# Interface substitutions in a minibinder for 5'-methylthioadenosine nucleosidase

The starting design was a 77-residue minibinder modelled with two helices against 5'-methylthioadenosine nucleosidase.

Target sequence: MPKKVGSKSVLYVMAADPEYGDHLKERITPLMCGIGPVESAVSVTRALCQMKPDILVSLGSGGSRTLEQGAVYQASSVSYRDMDASPLGFEKGQTPLTDLPIEVTMPIHIEGIKSARLSTGANIVSGDAYDEIDADMVDMETFAIMRACMAFDIPMIGLRGISDGNETLSKLSDWTQYLHVVDQNLAHAVDLLENQLGS

Starting binder: DAAEAAEDAISRARLRRSIRQVRRLHRESGAGEGDEELLAAMIAALKRSSRQYRRYWRLNRRFFLHLNPELRRRARR

Folding the sequences together gives this model.
């Protein structure tokens, strides 16, 4: 359910329970949309058919070889790395028969939170796979959630705390071992946002 | 504001390129003039997507500017 923050309603969206720790539980009750572009697009679209928040916040963990582990970044842009219709003459990242930029700018930002470029796809990125990523960080949901928001005219922010990327992701604990730090820092980002919404 | 006008111009230029791309791909597939309905449908889809993007970008920017009156004043320059 959307949370009232001053005169605005905010819908928080997270992919999975491991990302939703004690610090966030003290602040928000997010819609759990599932992992990956398909589950998140379906879940958020269904929710937005039934409610119209003033703003949606997609938050959770992300991966990066270059950004500070544990730190939260807001997406300055988002792209869809898995879209590859180049054998038919389209550019990589271009969804055929749409006219969106390959890298969609996210104009809303929270003062006090650093920005970074985000690449969404339905795969785990680790090791040398980062060589092919034209962005600062990766996730599996935000582009899909943004597309749902675009269809319903809902402003949105993407927030990702860096949980992995410096080492190979080969088992569940490689992802989850830093989620407690990410939880704390996501909760701080929520405080900054809500402070600015309430001003 | 100037940022909205600049983004609108970039979006419309991209739409023109997308239309040229689809026309080229349609010609190269061996489709003749009899496939005009298909080409028109593809162009209509691009135009709808382009309008949706421009509306969405502007919506997000205006939401941000409403949250910060000082930045709204600066954005007019």
């Amino acid at each position: 359910m959307p949370k009232k923050v001053g005169s605005k309603s905010v819908l928080y969206v997270m992919a999975a329970d491991p990302e939703y720790g004690d610090h966030l539980k003290e602040r928000i009750t997010p819609l759990m949309c599932g992992i990956g572009p398909v589950e998140s697009a379906v879940s958020v679209t269904r929710a937005l058919c039934q409610m119209k928040p003033d703003i949606l916040v997609s938050l959770g963990s992300g991966g990066s070889r270059t950004l500070e582990q544990g730190a939260v970044y807001q997406a300055s842009s988002v792209s869809y790395r898995d879209m590859d219709a180049s054998p038919l003459g389209f550019e990589k990242g271009q969804t055929p028969l749409t006219d969106l930029p390959i890298e969609v700018t996210m104009p809303i930002h929270i003062e006090g939170i650093k920005s970074a470029r985000l690449s969404t796809g339905a795969n785990i990125v680790s090791g040398d796979a980062y060589d092919e990523i034209d962005a600062d960080m990766v996730d599996m949901e935000t582009f899909a959630i943004m597309r749902a928001c675009m269809a319903f005219d809902i402003p949105m922010i993407g927030l990702r705390g860096i949980s992995d990327g410096n080492e190979t992701l080969s088992k569940l604990s490689d992802w989850t071992q830093y989620l407690h730090v990410v939880d704390q820092n996501l909760a701080h980002a929520v405080d900054l946002l809500e402070n600015q919404l309430g001003s | 504001d100037a940022a909205e006008a600049a983004e609108d111009a970039i979006s419309r230029a991209r739409l023109r390129r997308s239309i040229r791309q689809v026309r080229r791909l349609h010609r190269e597939s061996g489709a003749g003039e009899g496939d005009e309905e298909l080409l028109a449908a593809m162009i209509a889809a691009l135009k709808r997507s382009s309008r949706q993007y421009r509306r969405y970008w502007r919506l997000n920017r205006r939401f941000f500017l409403h949250l910060n009156p000082e930045l709204r004043r600066r954005a007019r320059r």

Binder helix 1 lay along the target loop spanning G89 to P101, where D99 formed hydrogen bonds with both helices. Helix 2 continued across a largely hydrophobic target surface that included M146, M150, P107, I108 and P155.

All structures and outcomes below were predicted by computation, and none was checked in the laboratory. Each round made substitutions in the best binder so far, called the incumbent.

## Round 1

R14F/Q52R/Y53W/N60Q was predicted to reduce affinity relative to the starting design. Binder Q60 kept the asparagine's hydrogen bond to the target M156 backbone, while R52 and W53 added target A151 and V104, respectively. Binder F14 lost target L100, and L15 lost its backbone hydrogen bond to target D99, so the cost may have arisen in helix 1.

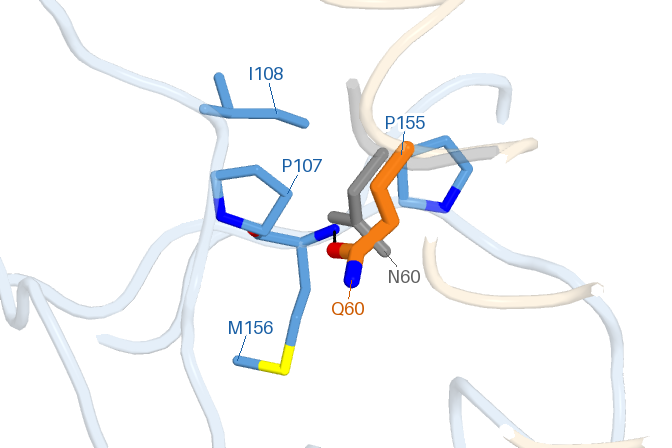
N60Q beside target P107, I108, P155 and M156, with the old side chain gray, the new one orange and target residues blue. Each close-up shows one of several predicted models, with close polar atoms joined by dashes; the text counts only contacts that most of the models share.

## Round 2

The modelled effect of L15E/N60Y on binding was detrimental. Binder E15 put a negative charge beside target D99, a likely source of repulsion. The bulkier Y60 retained the bond to target M156, but binder Q52, Y56 and L59 each lost some packing.

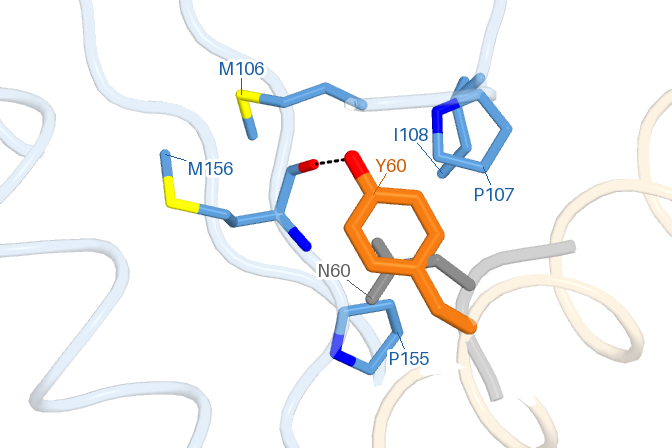
N60Y among target M106, P107, I108, P155 and M156.

## Round 3

The Q21I/S49R/S50K/Q52M mutant was expected to bind less avidly than the incumbent. Binder S49 and S50 had hydrogen-bonded to target D99, whereas their long, basic replacements only grazed it, suggesting that fit mattered more than opposite charge here. Binder I21 gave up hydrogen bonds to target G89 and Q94, while M52 stayed against target M150.

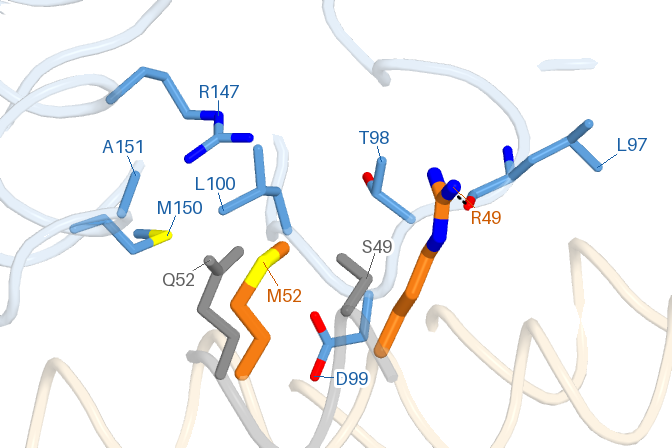
Q52M and S49R near target L97, T98, D99 and M150.

## Round 4

Computed affinity after L25F/N60I was reduced. Binder position 25 no longer rested on target F90. Isoleucine has no polar side-chain group, and binder I60 lost the hydrogen bond to target M156 along with packing against I108 and P155. Either substitution could have been responsible.

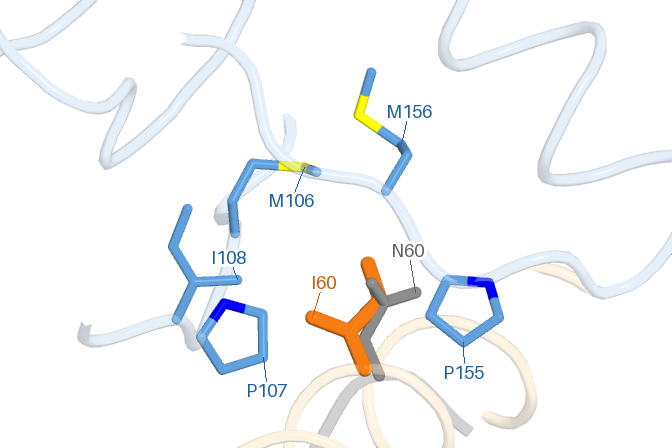
N60I with target M106, P107, I108, P155 and M156.

## Round 5

The predicted interaction between the target and the R14L/L59F variant suffered. Binder L14 still lay against target L100 and P101, but offered no positive charge to this acidic loop. Binder F59 lost target P155, and Y56 lost its hydrogen bond to the target I154 backbone, perhaps because the new ring disturbed the seating of helix 2.

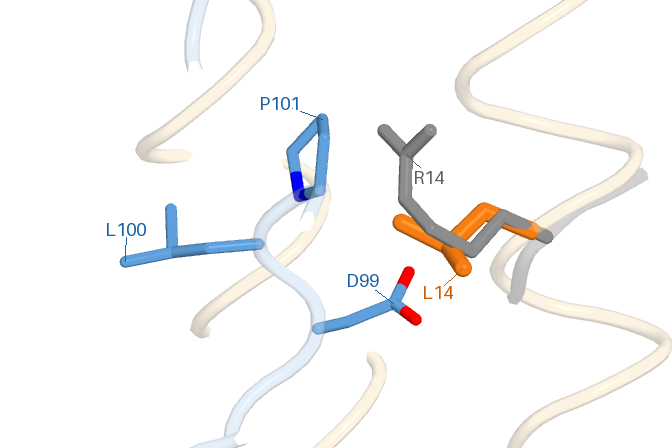
R14L beside target D99, L100 and P101.

## Round 6

Carrying S49R/Y56L/W57L/F63Y, the modelled complex appeared far less stable than the incumbent. The binder could not be placed reliably, leaving its new contacts unknown. Binder Y56 had covered target M146, C149, M150 and I154, and W57 had met target P107, so losing both rings was plausibly costly, although S49R and F63Y also altered interface residues.

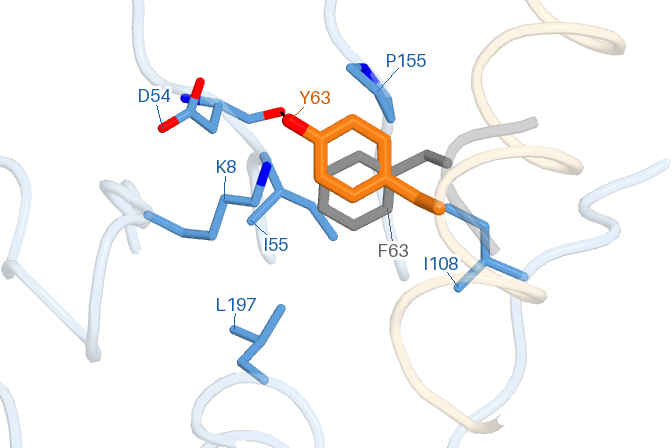
F63Y with target K8, I55, I108, P155 and L197.

## Round 7

L15R/M42I, compared with the incumbent, was predicted to enhance affinity, and both substitutions were carried forward. Binder R15 touched target D99 without the leucine's backbone hydrogen bond, and I42 scarcely reached target L97, where methionine had packed. These contacts did not explain the gain, although added positive charge near the aspartate may have helped.

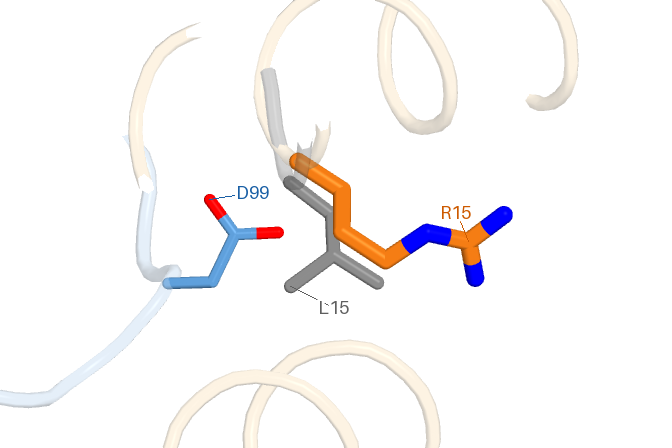
L15R next to target D99.

## Round 8

The computed effect of S18R/Q52S on binding was about neutral, and neither was retained. Binder R18 replaced the serine's hydrogen bond to target D99 with a salt bridge and bonded to the target backbone at T98 and L100. Binder S52, however, lost target M150, and Y56 lost target M146. Gains and losses may have cancelled.

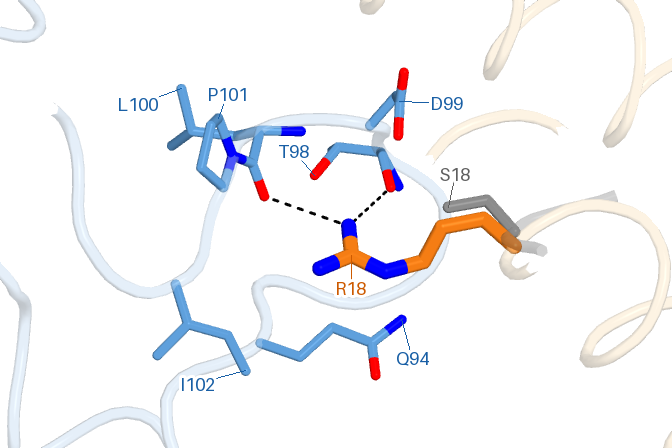
S18R beside target Q94, T98, D99 and L100.

## Round 9

The R14H/R24Y mutant was expected to bind far less avidly than the incumbent, in which binder R14 formed a salt bridge with target D99. The shorter, mostly neutral H14 hydrogen-bonded to that aspartate without the bridge. Binder position 24 made no lasting contact in either form, so R14H was the likelier cause, though both substitutions removed positive charge.

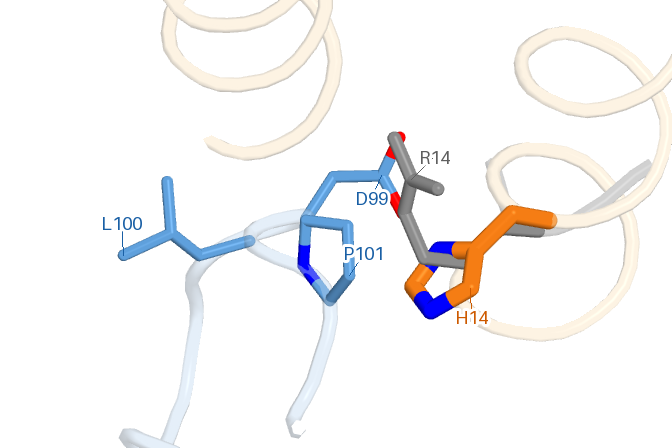
R14H with target D99, L100 and P101.

## Round 10

Predicted affinity after F63L/H66P was greatly reduced. Binder L63 kept target K8, I55 and P155 but fell short of I108 and L197, which phenylalanine had reached. Binder position 66 stayed off the interface, yet proline there may have distorted the end of helix 2.

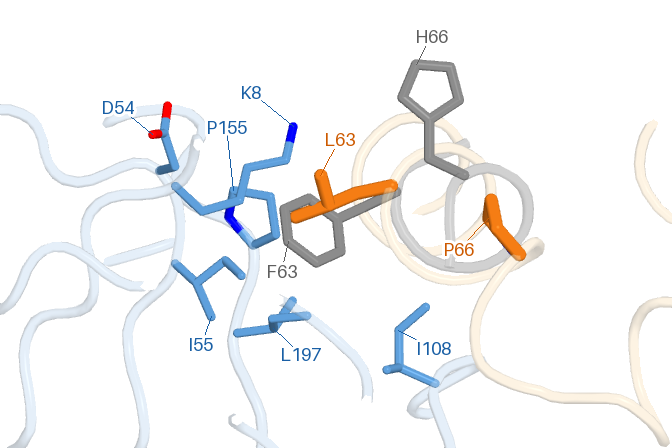
F63L and H66P near target K8, I55, I108, P155 and L197.

## Round 11

The modelled interaction between the target and the Y53F/Y56W variant was essentially unaffected, and the incumbent stood. Binder F53 added packing against target L100 and M150. Binder W56 lost target C149 but kept M146, M150 and the hydrogen bond to the I154 backbone. Both sites seemed to accept a different aromatic ring.

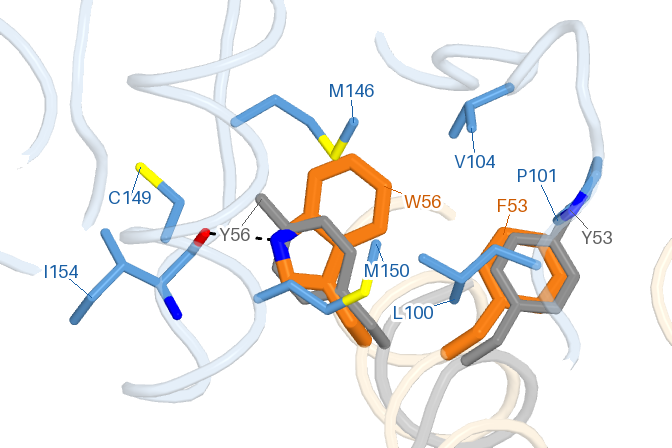
Y56W and Y53F among target L100, P101, M146, M150 and I154.

## Round 12

Carrying R15L/S18R/F63L/F64G, the computed complex appeared less stable than the incumbent. Binder R18 formed salt bridges with target E91 and D99, while position 15 reverted to neutral leucine. Binder L63 again missed target I108 and L197, and G64 gave up target I108 and H109. Lost aromatic packing and glycine's low helix propensity may have outweighed the new bridges.

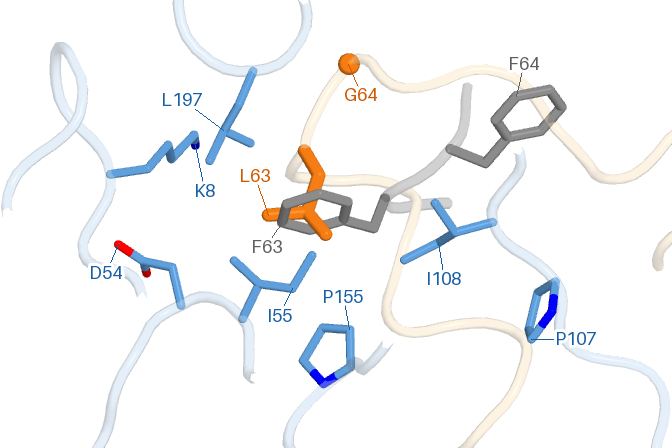
F63L and F64G beside target I55, P107, I108, P155 and L197.

## Round 13

L46R/Y56I was predicted to reduce affinity sharply, and no dependable binding geometry emerged. Binder L46 had packed against target L97 and T98, a site probably ill suited to a charged group. At binder position 56, isoleucine lacked both tyrosine's ring and the hydroxyl able to bond with target I154.

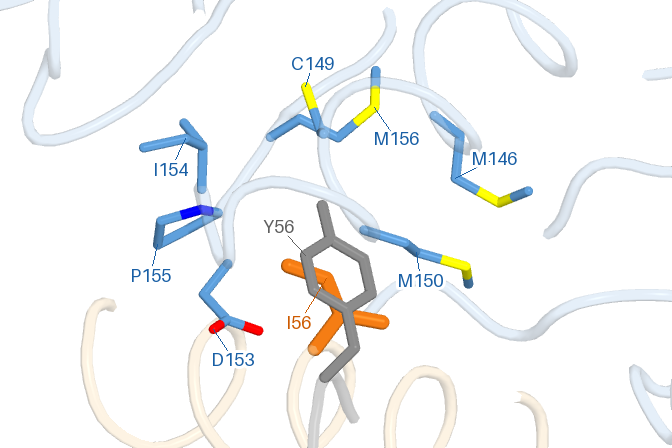
Y56I with target M146, C149, M150 and I154.

## Round 14

The predicted effect of R14N/L59N on binding was strongly detrimental. The binder's placement became uncertain, so only the former contacts offered clues. Asparagine could not reproduce the salt bridge from binder R14 to target D99, and was probably too polar to replace binder L59 against target D153, I154 and P155.

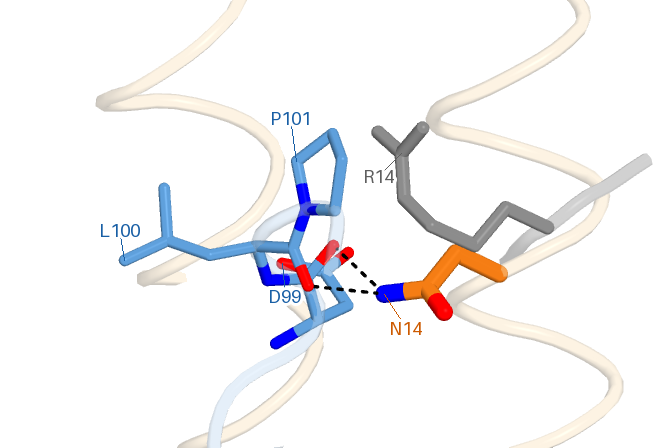
R14N near target D99, L100 and P101.

## Round 15

The R14Y/L46S/S49H/W57S mutant was expected to bind far less avidly than the incumbent, and its orientation was unresolved. The replaced residues had engaged target L97, T98, D99, P101 and P107. Lost charge, lost hydrophobic bulk and crowding at binder position 49 were all possible causes.

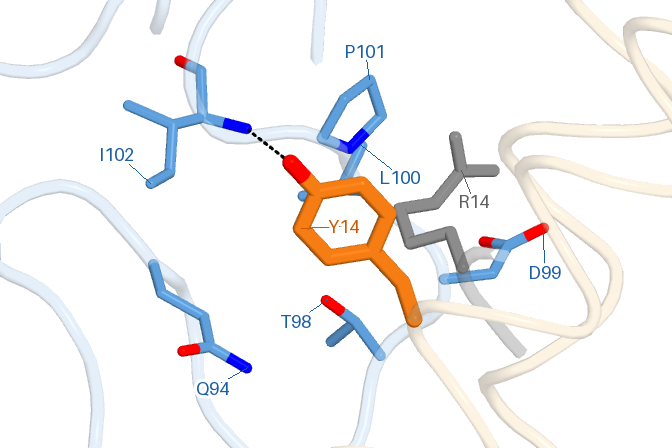
R14Y alongside target T98, D99, L100 and P101.

## Round 16

Computed affinity after S18R/N60A fell steeply, and no trustworthy arrangement of the complex was found. Because S18R had been tolerated in round 8, N60A was the more probable cause. Alanine could not supply the asparagine's hydrogen bond to target M156 and offered less surface to target P107, I108 and P155.

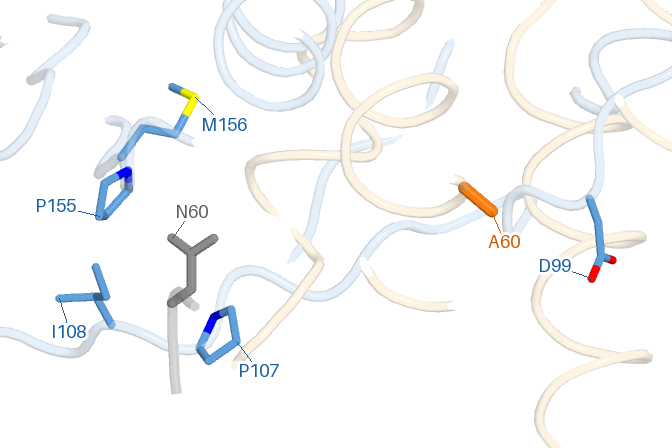
N60A, with the variant laid onto the earlier design's pose, near target P107, I108, P155 and M156.

## Round 17

The predicted interaction between the target and the E4L/S18R/Y56W/F64S variant benefited, making it the new incumbent. Binder R18 formed salt bridges with target E91 and D99 and bonded to the L100 backbone, where serine had reached only D99. Binder W56 exchanged target C149 for V104 while keeping the bond to I154.

Binder S64 lost target H109 but stayed against I108 and hydrogen-bonded to the P107 backbone, and L4 remained off the interface. Binder R15 and W57 also gained hydrogen bonds to target D99 and T105, respectively. The richer polar network plausibly helped, but no single substitution could be credited.

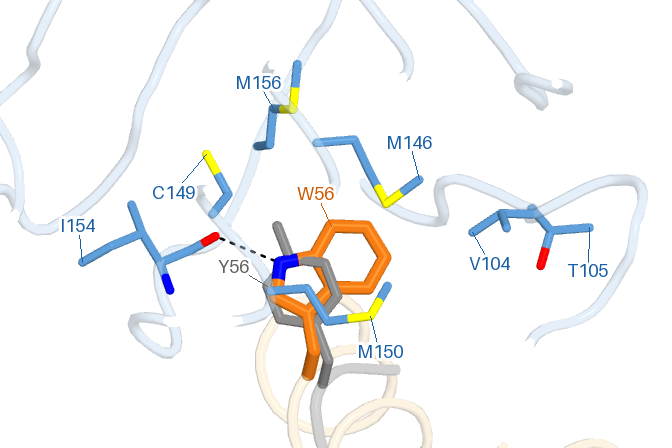
Y56W among target V104, M146, C149, M150 and I154.

## Round 18

Carrying R14W/S49T/W57F/L67P, the modelled complex appeared far less stable than the incumbent. Binder T49 preserved the serine's contacts, but W14 lost the salt bridge to target D99, and F57, lacking the indole NH, lost hydrogen bonding to target T105. Binder P67 left target Q196 and L197, and S64 disengaged, consistent with proline disrupting the end of the helix.

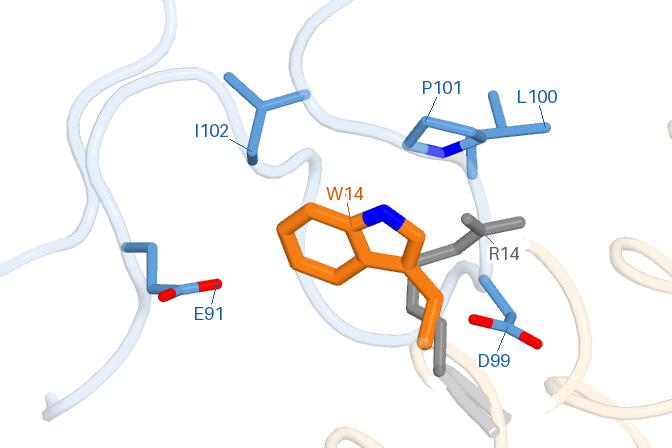
R14W beside target E91, D99, P101 and I102.

## The final design

The best design came from round 17 and carried E4L/L15R/S18R/M42I/Y56W/F64S. It was predicted to bind far better than the starting design, with a confidently modelled interface.

Final binder: DAALAAEDAISRARRRRRIRQVRRLHRESGAGEGDEELLAAIIAALKRSSRQYRRWWRLNRRFSLHLNPELRRRARR

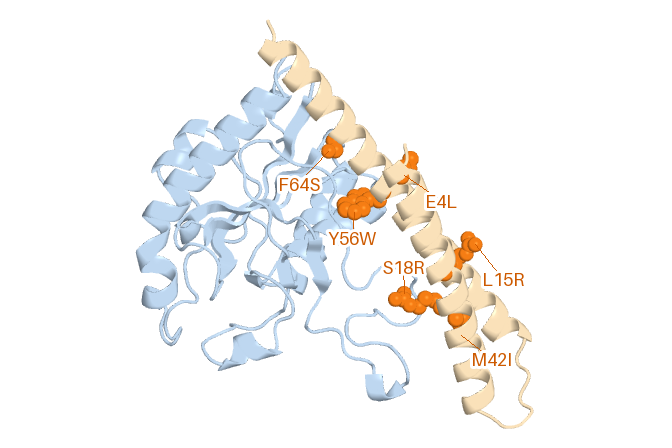
The whole final complex, with the target pale blue, the binder pale orange and side chains that differ from the start as orange spheres.

## What the target wanted from a binder

Because substitutions always came in groups, preferences at single positions remained inferences. Along the acidic target loop bearing E91 and D99, the predictions favored arginine at binder positions 14, 15 and 18, small hydrogen-bonding residues at 49 and 50, and retention of Q21, L25 and L46.

On binder helix 2, they favored aromatic residues at 53 and 56, the latter able to donate a hydrogen bond to the target I154 backbone. Binder W57 and N60 likewise combined packing with bonds to the target backbone, while L59 and F63 supplied hydrophobic contact and position 64 accepted serine.

Every variant replacing binder R14 or N60 fared worse. The predictions also argued against an acidic residue near target D99, long basic side chains at binder positions 46, 49 and 50, aliphatic replacements at 56 or 63, and proline near the end of helix 2.